Client: How does a nanobody grip a site where alanine-rich helical surface and exposed backbone lie among charged side chains? The target is a NIPSNAP domain-containing protein from Actinomycetes.

Target sequence: MFYEIRTEHARPGRGAELARYLDETVIPLHREQGMQVVGSFTGAADTVVWIRRFEDDADRERILEAVHQDPRCAAPAAAVSALTSDPAATIRLVPTAGSALR

Starting nanobody: QVQLVETGGGLVQPGGSLRLSCTASGFAVRYSDTWWVRQAPGKGLEWLSGILHSNGKTTYADSVKGRFTISRDNAKNTLYLQMNSLQPDDTAVYFCAALVYERAPNLVVVTLEWYWGQGTQVTVSS

Folding the sequences together gives this model.
Amino acid sequence: MFYEIRTEHARPGRGAELARYLDETVIPLHREQGMQVVGSFTGAADTVVWIRRFEDDADRERILEAVHQDPRCAAPAAAVSALTSDPAATIRLVPTAGSALR
Amino acid sequence: QVQLVETGGGLVQPGGSLRLSCTASGFAVRYSDTWWVRQAPGKGLEWLSGILHSNGKTTYADSVKGRFTISRDNAKNTLYLQMNSLQPDDTAVYFCAALVYERAPNLVVVTLEWYWGQGTQVTVSS
């Protein structure tokens, strides 16, 4: 079990727009394919962060393959690319013993 | 640098065929999920076909199934779309896209975003 912290880098001034698009379109499509999206956040400098939880690498591969085979995901992928200035950064994390997230 | 370049577009008569090429640089297509999509004038993007990197599985939109074939040549680092039985409704700008993956050490994963080509125009007209 692990978390992925995915940071999207919106173009200057487009952070709120990207956050709305992630919340209204991107995240629901990922959840429909079984992804556990723990939360989403806006940050400084037009960043938007969303956090995913997976049971293991096989679970992650299965879910992402389902998303990438969904015909509805090409237009959102293109829209996110148009709203962002740099590739997203993803960090894999495992909870500490004291973490409330499991 | 990651780059995708589409070629092979042009004018074709109804019922004709065309093969599009998408040459990649800066990554290996063998290890990337890849797509063909199109955008007709005044319309949104339509996903057409994809190849999963993990098992090479191909999938197609219903609108093109049986007429279009996606393939790749790993030695040439090139993705193809064979388009048969073309009709005026197939007129569009055609794009390839690739999700470039980067594996990282155990606690850090860097996943690059979808990269897009510039598009190539296909026009089906008498």
């Amino acid at each position: 079990m692990f978390y992925e912290i995915r940071t999207e880098h919106a173009r200057p001034g487009r952070g709120a727009e990207l956050a709305r698009y992630l919340d209204e379109t991107v995240i629901p499509l990922h959840r429909e394919q079984g992804m556990q999206v723990v939360g989403s956040f806006t940050g400084a400098a037009d960043t938007v962060v969303w956090i995913r939880r997976f049971e293991d690498d096989a679970d992650r591969e299965r879910i992402l393959e389902a998303v990438h085979q969904d015909p509805r995901c090409a237009a959102p992928a293109a829209a996110v690319s148009a709203l962002t200035s740099d590739p997203a950064a993803t960090i894999r994390l495992v909870p500490t013993a004291g973490s409330a997230l499991r | 640098q990651v780059q995708l370049v589409e070629t092979g577009g042009g004018l074709v008569q109804p019922g004709g065929s065309l093969r599009l090429s998408c040459t990649a640089s800066g990554f290996a297509v063998r290890y990337s999920d890849t797509w063909w999509v199109r955008q007709a004038p005044g319309k949104g993007l339509e996903w057409l076909s994809g190849i999963l990197h993990s098992n090479g599985k191909t999938t197609y939109a219903d609108s093109v199934k049986g007429r279009f074939t996606i393939s790749r040549d790993n030695a040439k680092n090139t993705l193809y779309l064979q388009m048969n039985s073309l009709q005026p409704d197939d007129t569009a700008v055609y794009f390839c896209a690739a999700l470039v993956y980067e594996r990282a050490p155990n606690l850090v994963v860097v996943t690059l975003e979808w990269y897009w080509g510039q598009g190539t125009q296909v026009t089906v007209s008498s």

Consultant: It has to cover the nonpolar surface while finding partners for the polar groups it buries. All structures and binding effects here are computed, not measured. Numbering runs sequentially along each chain, and each variant is compared with the working design, the best so far.

Client: Binder L107, in CDR3, has no steady target contact. Is binding gained or reduced with L107E?

Consultant: Neither; predicted binding is about the same. Glutamate finds no partner either, so leucine stays.

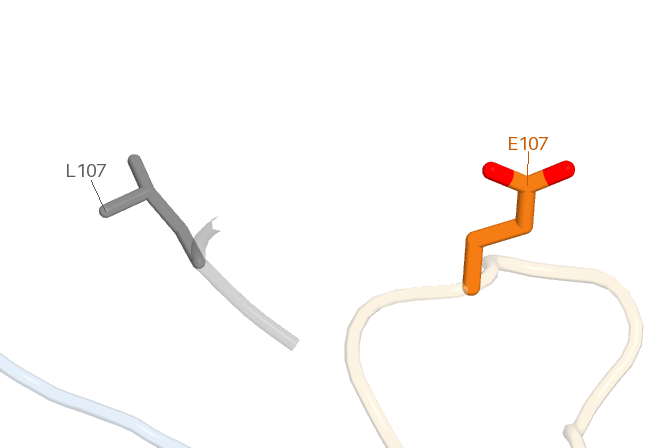
L107E, with no target residue near enough to draw; close-ups show the old side chain gray, the new one orange and target residues blue. In every panel, a dashed line is a polar contact in that particular model; only those that persist from model to model count as bonds in the text.

Client: Binder L99, in CDR3, only grazes target H68. Which way does binding move with L99Y, if at all?

Consultant: Sharply upward in the prediction, and L99Y joins the working design. Tyrosine rests against target H68, probably covering the imidazole better with its broad ring. Elsewhere, binder H53 touches and hydrogen-bonds to target E61, while binder D33 approaches the like-charged target E65.

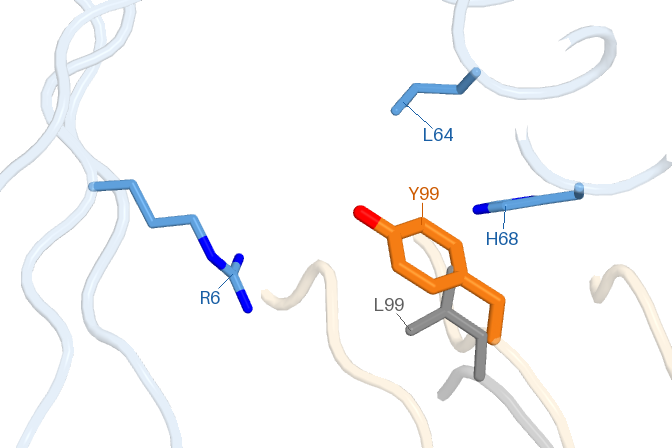
L99Y with target R6, L64 and H68.

Client: Binder E113, in CDR3, forms a salt bridge with target R6 near the acidic target E8. Is E113D likely to gain or lose affinity?

Consultant: Likely to gain, so it is carried forward. Aspartate keeps both neighbors, lies against target P87 and hydrogen-bonds to the backbone of target A88. The shorter side chain may seat the loop closer: binder V109 and V110 now meet target residues 89 to 91. Binder H53 loses its new contacts, and binder D33 no longer sits close to target E65.

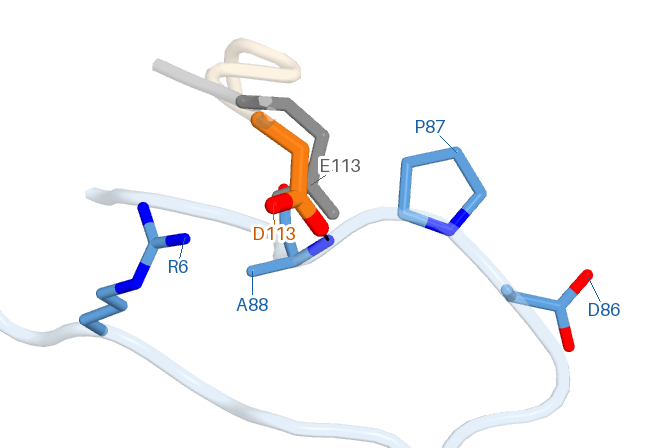
E113D with target R6, P87 and A88.

Client: What is expected when D113I replaces that aspartate, with its salt bridge and hydrogen bond?

Consultant: Likely impaired binding. Isoleucine retains only target P87, and binder L112 loses its backbone hydrogen bond to target A88. Those missing polar links probably outweigh new contacts from binder Y101 to target L64 and H68.

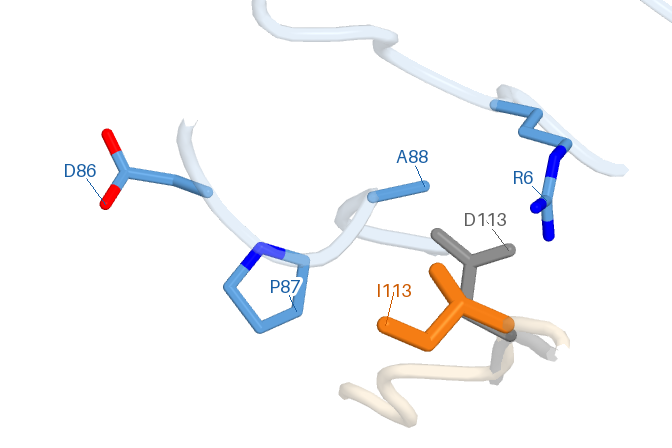
D113I with target R6, P87 and A88.

Client: In the working design, CDR3's Y101 just brushes target R60, L64 and H68. Is Y101E a stronger binder, a weaker one, or no change?

Consultant: Stronger, by prediction, and it is kept. Glutamate has no steady target contact. Binder V110 gains a backbone hydrogen bond to target T90, though it and binder L112 lose packing there. The contacts don't clearly explain the gain.

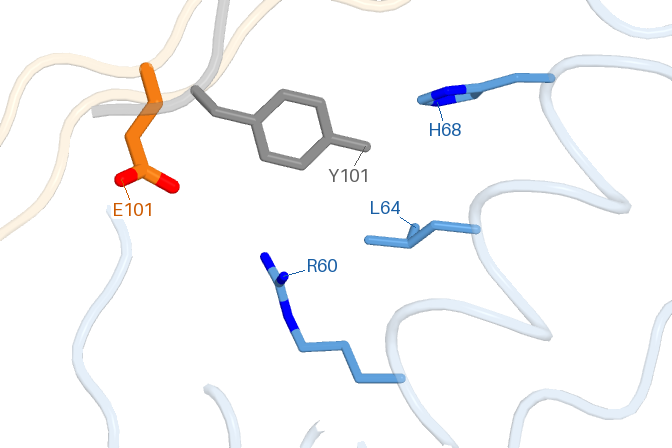
Y101E with target R60, L64 and H68.

Client: Binder T111, in CDR3, lies against target P87. Does T111I gain or reduce binding?

Consultant: Neither, as modelled. Isoleucine also reaches target A89, apparently adding too little to matter, so threonine stays.

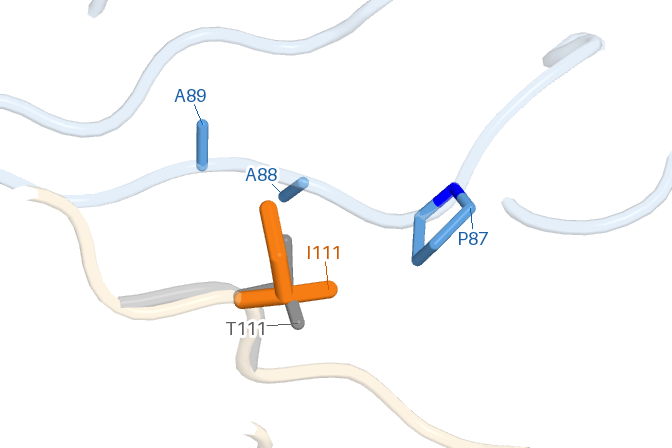
T111I with target P87, A88 and A89.

Client: Binder W35, in CDR1, covers target H68, A74 and A77 and hydrogen-bonds to that histidine's backbone. In which direction does W35R take binding?

Consultant: Steeply downward, in the prediction. Arginine preserves the hydrogen bond but packs against target A74 alone, suggesting that the indole's broad nonpolar face is what counts.

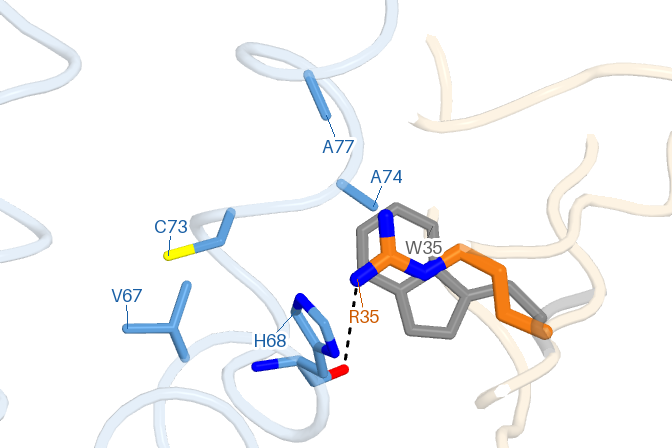
W35R with target H68, A74 and A77.

Client: Binder D113 pairs with target R6 and the backbone of target A88. Would D113N gain or lose affinity?

Consultant: It is likely to lose. Asparagine touches only target P87, which binder Y115 no longer reaches. Since the amide is about the size of aspartate, the missing charge is the probable cause.

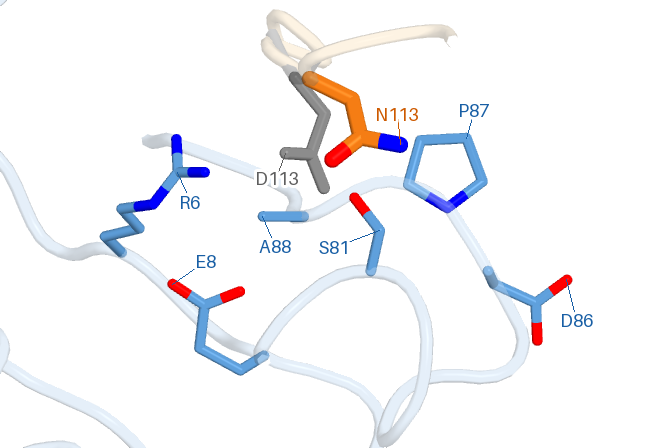
D113N with target R6, E8, P87 and A88.

Client: Binder A104, in CDR3, makes no lasting contact. How should A104V compare with the working design?

Consultant: Likely comparable. Valine doesn't engage the target either, and alanine stays.

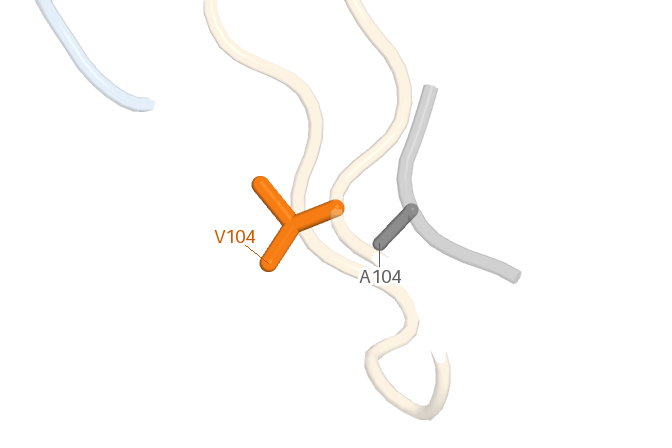
A104V, with no target residue near enough to draw.

Client: Binder D33, in CDR1, hydrogen-bonds to target H68. Where does D33S fall: stronger, weaker or unchanged?

Consultant: Weaker, as computed. Serine still hydrogen-bonds to that histidine and also presses against it, while binder K57 loses target Q69. A carboxylate may be a better partner for the imidazole than a neutral hydroxyl.

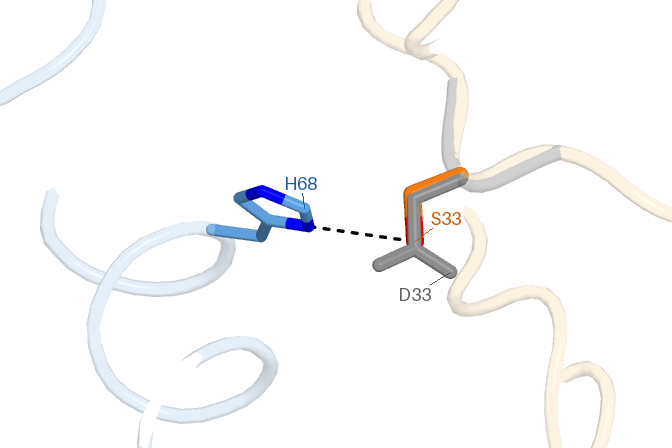
D33S with target H68.

Client: Binder S54, in CDR2, hydrogen-bonds to target E65. Is binding gained or reduced with S54H?

Consultant: Neither is predicted. Histidine touches and hydrogen-bonds to target E61 instead, apparently an even trade of glutamates. Serine stays.

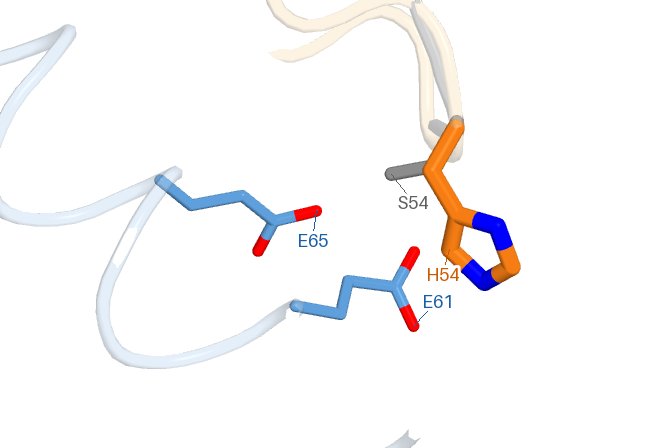
S54H with target E61 and E65.

Client: Binder V109, in CDR3, sits against target A89. Does V109Y shift binding either way?

Consultant: No shift is expected. Tyrosine meets the same alanine, so its extra bulk seems to go unused, and valine stays.

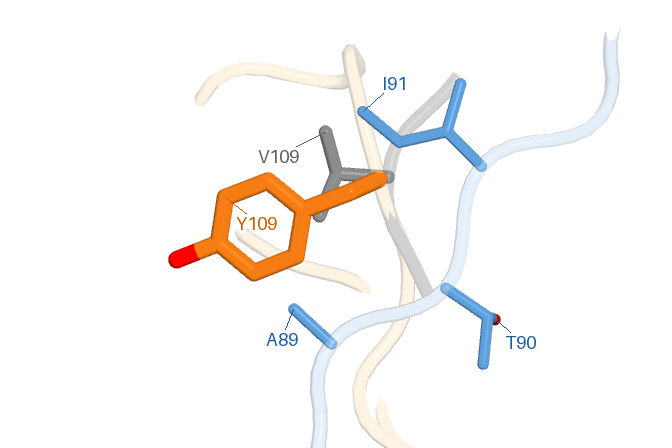
V109Y with target A89, T90 and I91.

Client: Its binder neighbor V108 only skims target T90. How do you assess the affinity of V108W?

Consultant: It probably holds. Tryptophan reaches target I91, and binder D33 adds packing against target H68, but neither brings a clear predicted benefit. The substitution isn't kept.

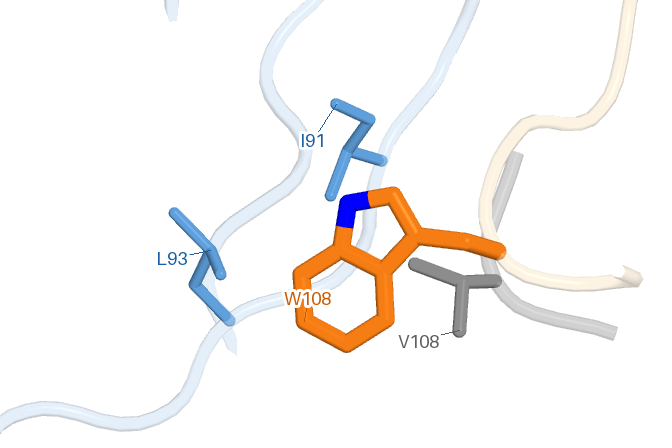
V108W with target I91 and L93.

Client: Binder W114, in CDR3, covers target H68 and A77. What is the expected outcome of W114T?

Consultant: Likely much impaired. Threonine keeps target A77 and makes a backbone hydrogen bond to target S81, but leaves the histidine. Binder W35 also loses its hydrogen bond and its contacts with target A74 and A77, so one tryptophan may help position the other.

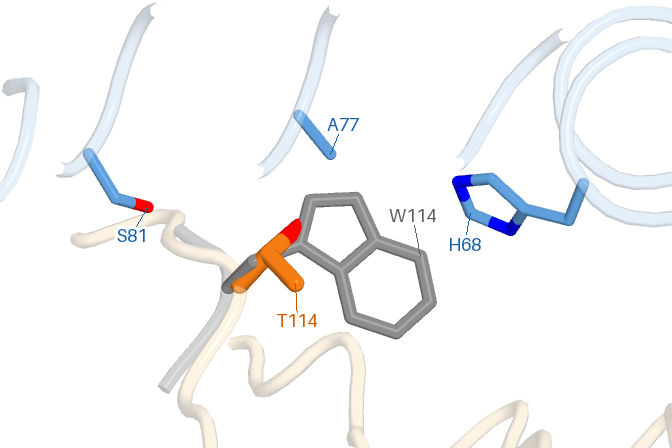
W114T with target H68, A77 and S81.

Client: Binder E102, in CDR3, has no consistent target partner. Is E102Q stronger, weaker or unchanged?

Consultant: Essentially unchanged in the prediction. Glutamine has no partner either, so this charge seems unimportant. Glutamate stays.

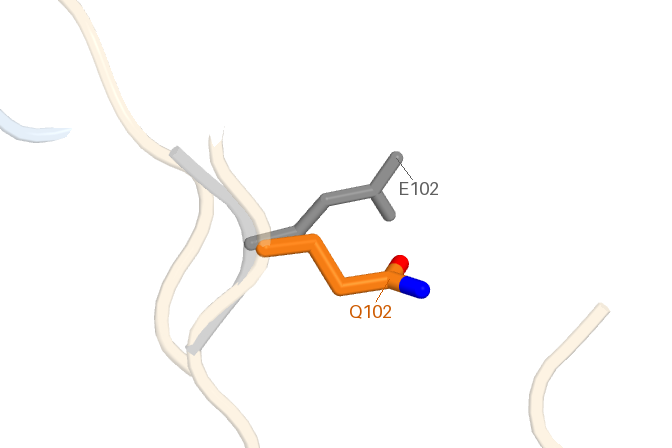
E102Q, with no target residue near enough to draw.

Client: Binder Y115, in CDR3, leans on target P87. Is binding gained or reduced with Y115I?

Consultant: Predicted binding is reduced. Isoleucine loses that contact, and hydrogen bonds from binder V110 to target T90 and binder D113 to target A88 disappear, although binder E101 gains a salt bridge with target R60. An aromatic ring against the proline may steady the whole segment.

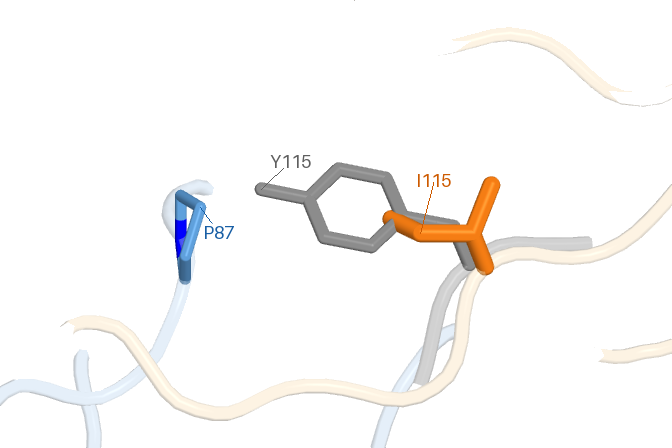
Y115I with target P87.

Client: Binder D113 contacts target R6, P87 and A88. Which way does D113W move binding?

Consultant: Downward, as modelled. Tryptophan lies against target D86 and P87, but the salt bridge and hydrogen bond go, and binder Y115 loses the proline. As with isoleucine, packing apparently cannot replace the carboxylate.

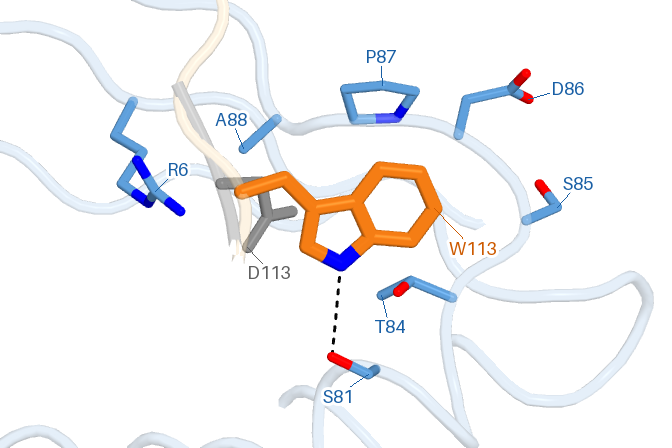
D113W with target R6, D86, P87 and A88.

Client: Binder K57, in CDR2, rests on target Q69. Is K57V likely to gain or lose affinity?

Consultant: Likely neither. Valine hardly reaches that glutamine, which suggests the contact is dispensable. Lysine stays.

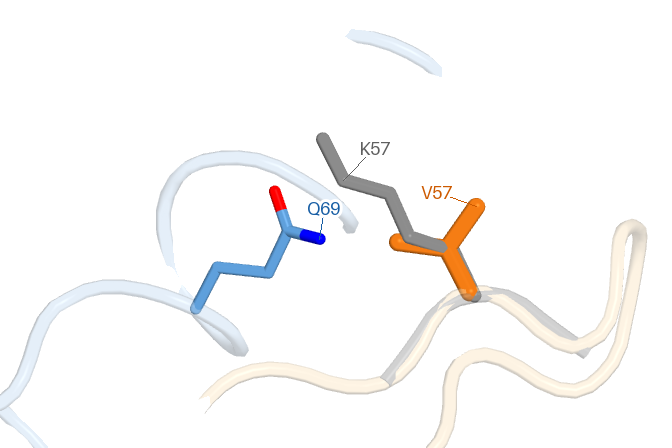
K57V with target Q69.

Client: Binder D33 has its hydrogen bond to target H68. What do you expect of D33L against the working design?

Consultant: Likely severe impairment. Leucine touches the histidine but cannot hydrogen-bond to it, and binder K57 again loses target Q69. The milder loss with serine fits a preference for a polar partner, ideally a charged one.

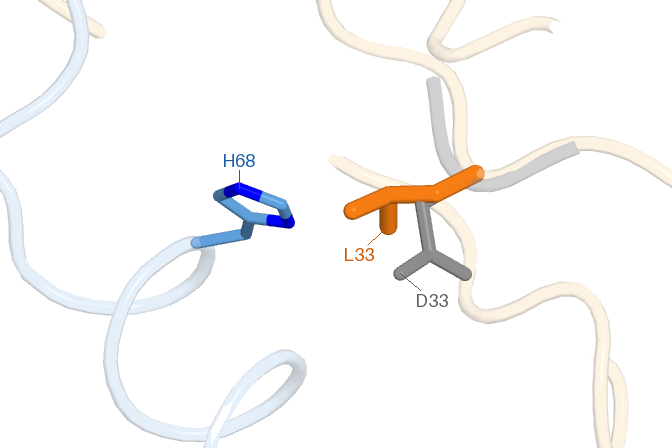
D33L with target H68.

Client: Which design is best overall?

Consultant: L99Y+E113D+Y101E, predicted to bind far better than the start, with a confidently modelled interface.

Its sequence: QVQLVETGGGLVQPGGSLRLSCTASGFAVRYSDTWWVRQAPGKGLEWLSGILHSNGKTTYADSVKGRFTISRDNAKNTLYLQMNSLQPDDTAVYFCAAYVEERAPNLVVVTLDWYWGQGTQVTVSS

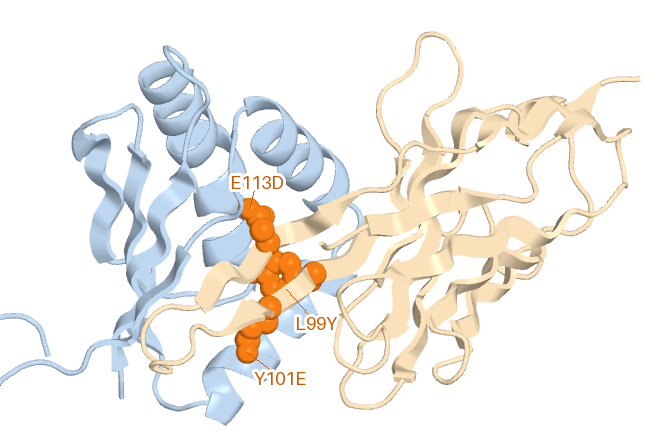
The final complex, with the target pale blue, the binder pale orange and the side chains of L99Y+E113D+Y101E as orange spheres.

Client: What does this target want from a binder?

Consultant: The predictions favor two anchors. Around target H68 and the nearby helical alanines, they favor large aromatics at binder W35, Y99 and W114, with a hydrogen-bonding carboxylate at binder D33. Along target residues 87 to 90, they favor backbone pairing through binder V110 and L112, a ring at binder Y115 against the proline, and a short acid at binder D113 to meet target R6. Glutamate is also preferred to tyrosine at binder position 101, for unclear reasons.

They argue against giving up those interface rings or replacing either aspartate with a neutral residue, whether polar or greasy. The substitutions at binder positions 54, 57, 102, 104, 107, 108, 109 and 111 make little predicted difference, so an extra contact alone is no reason to expect tighter binding.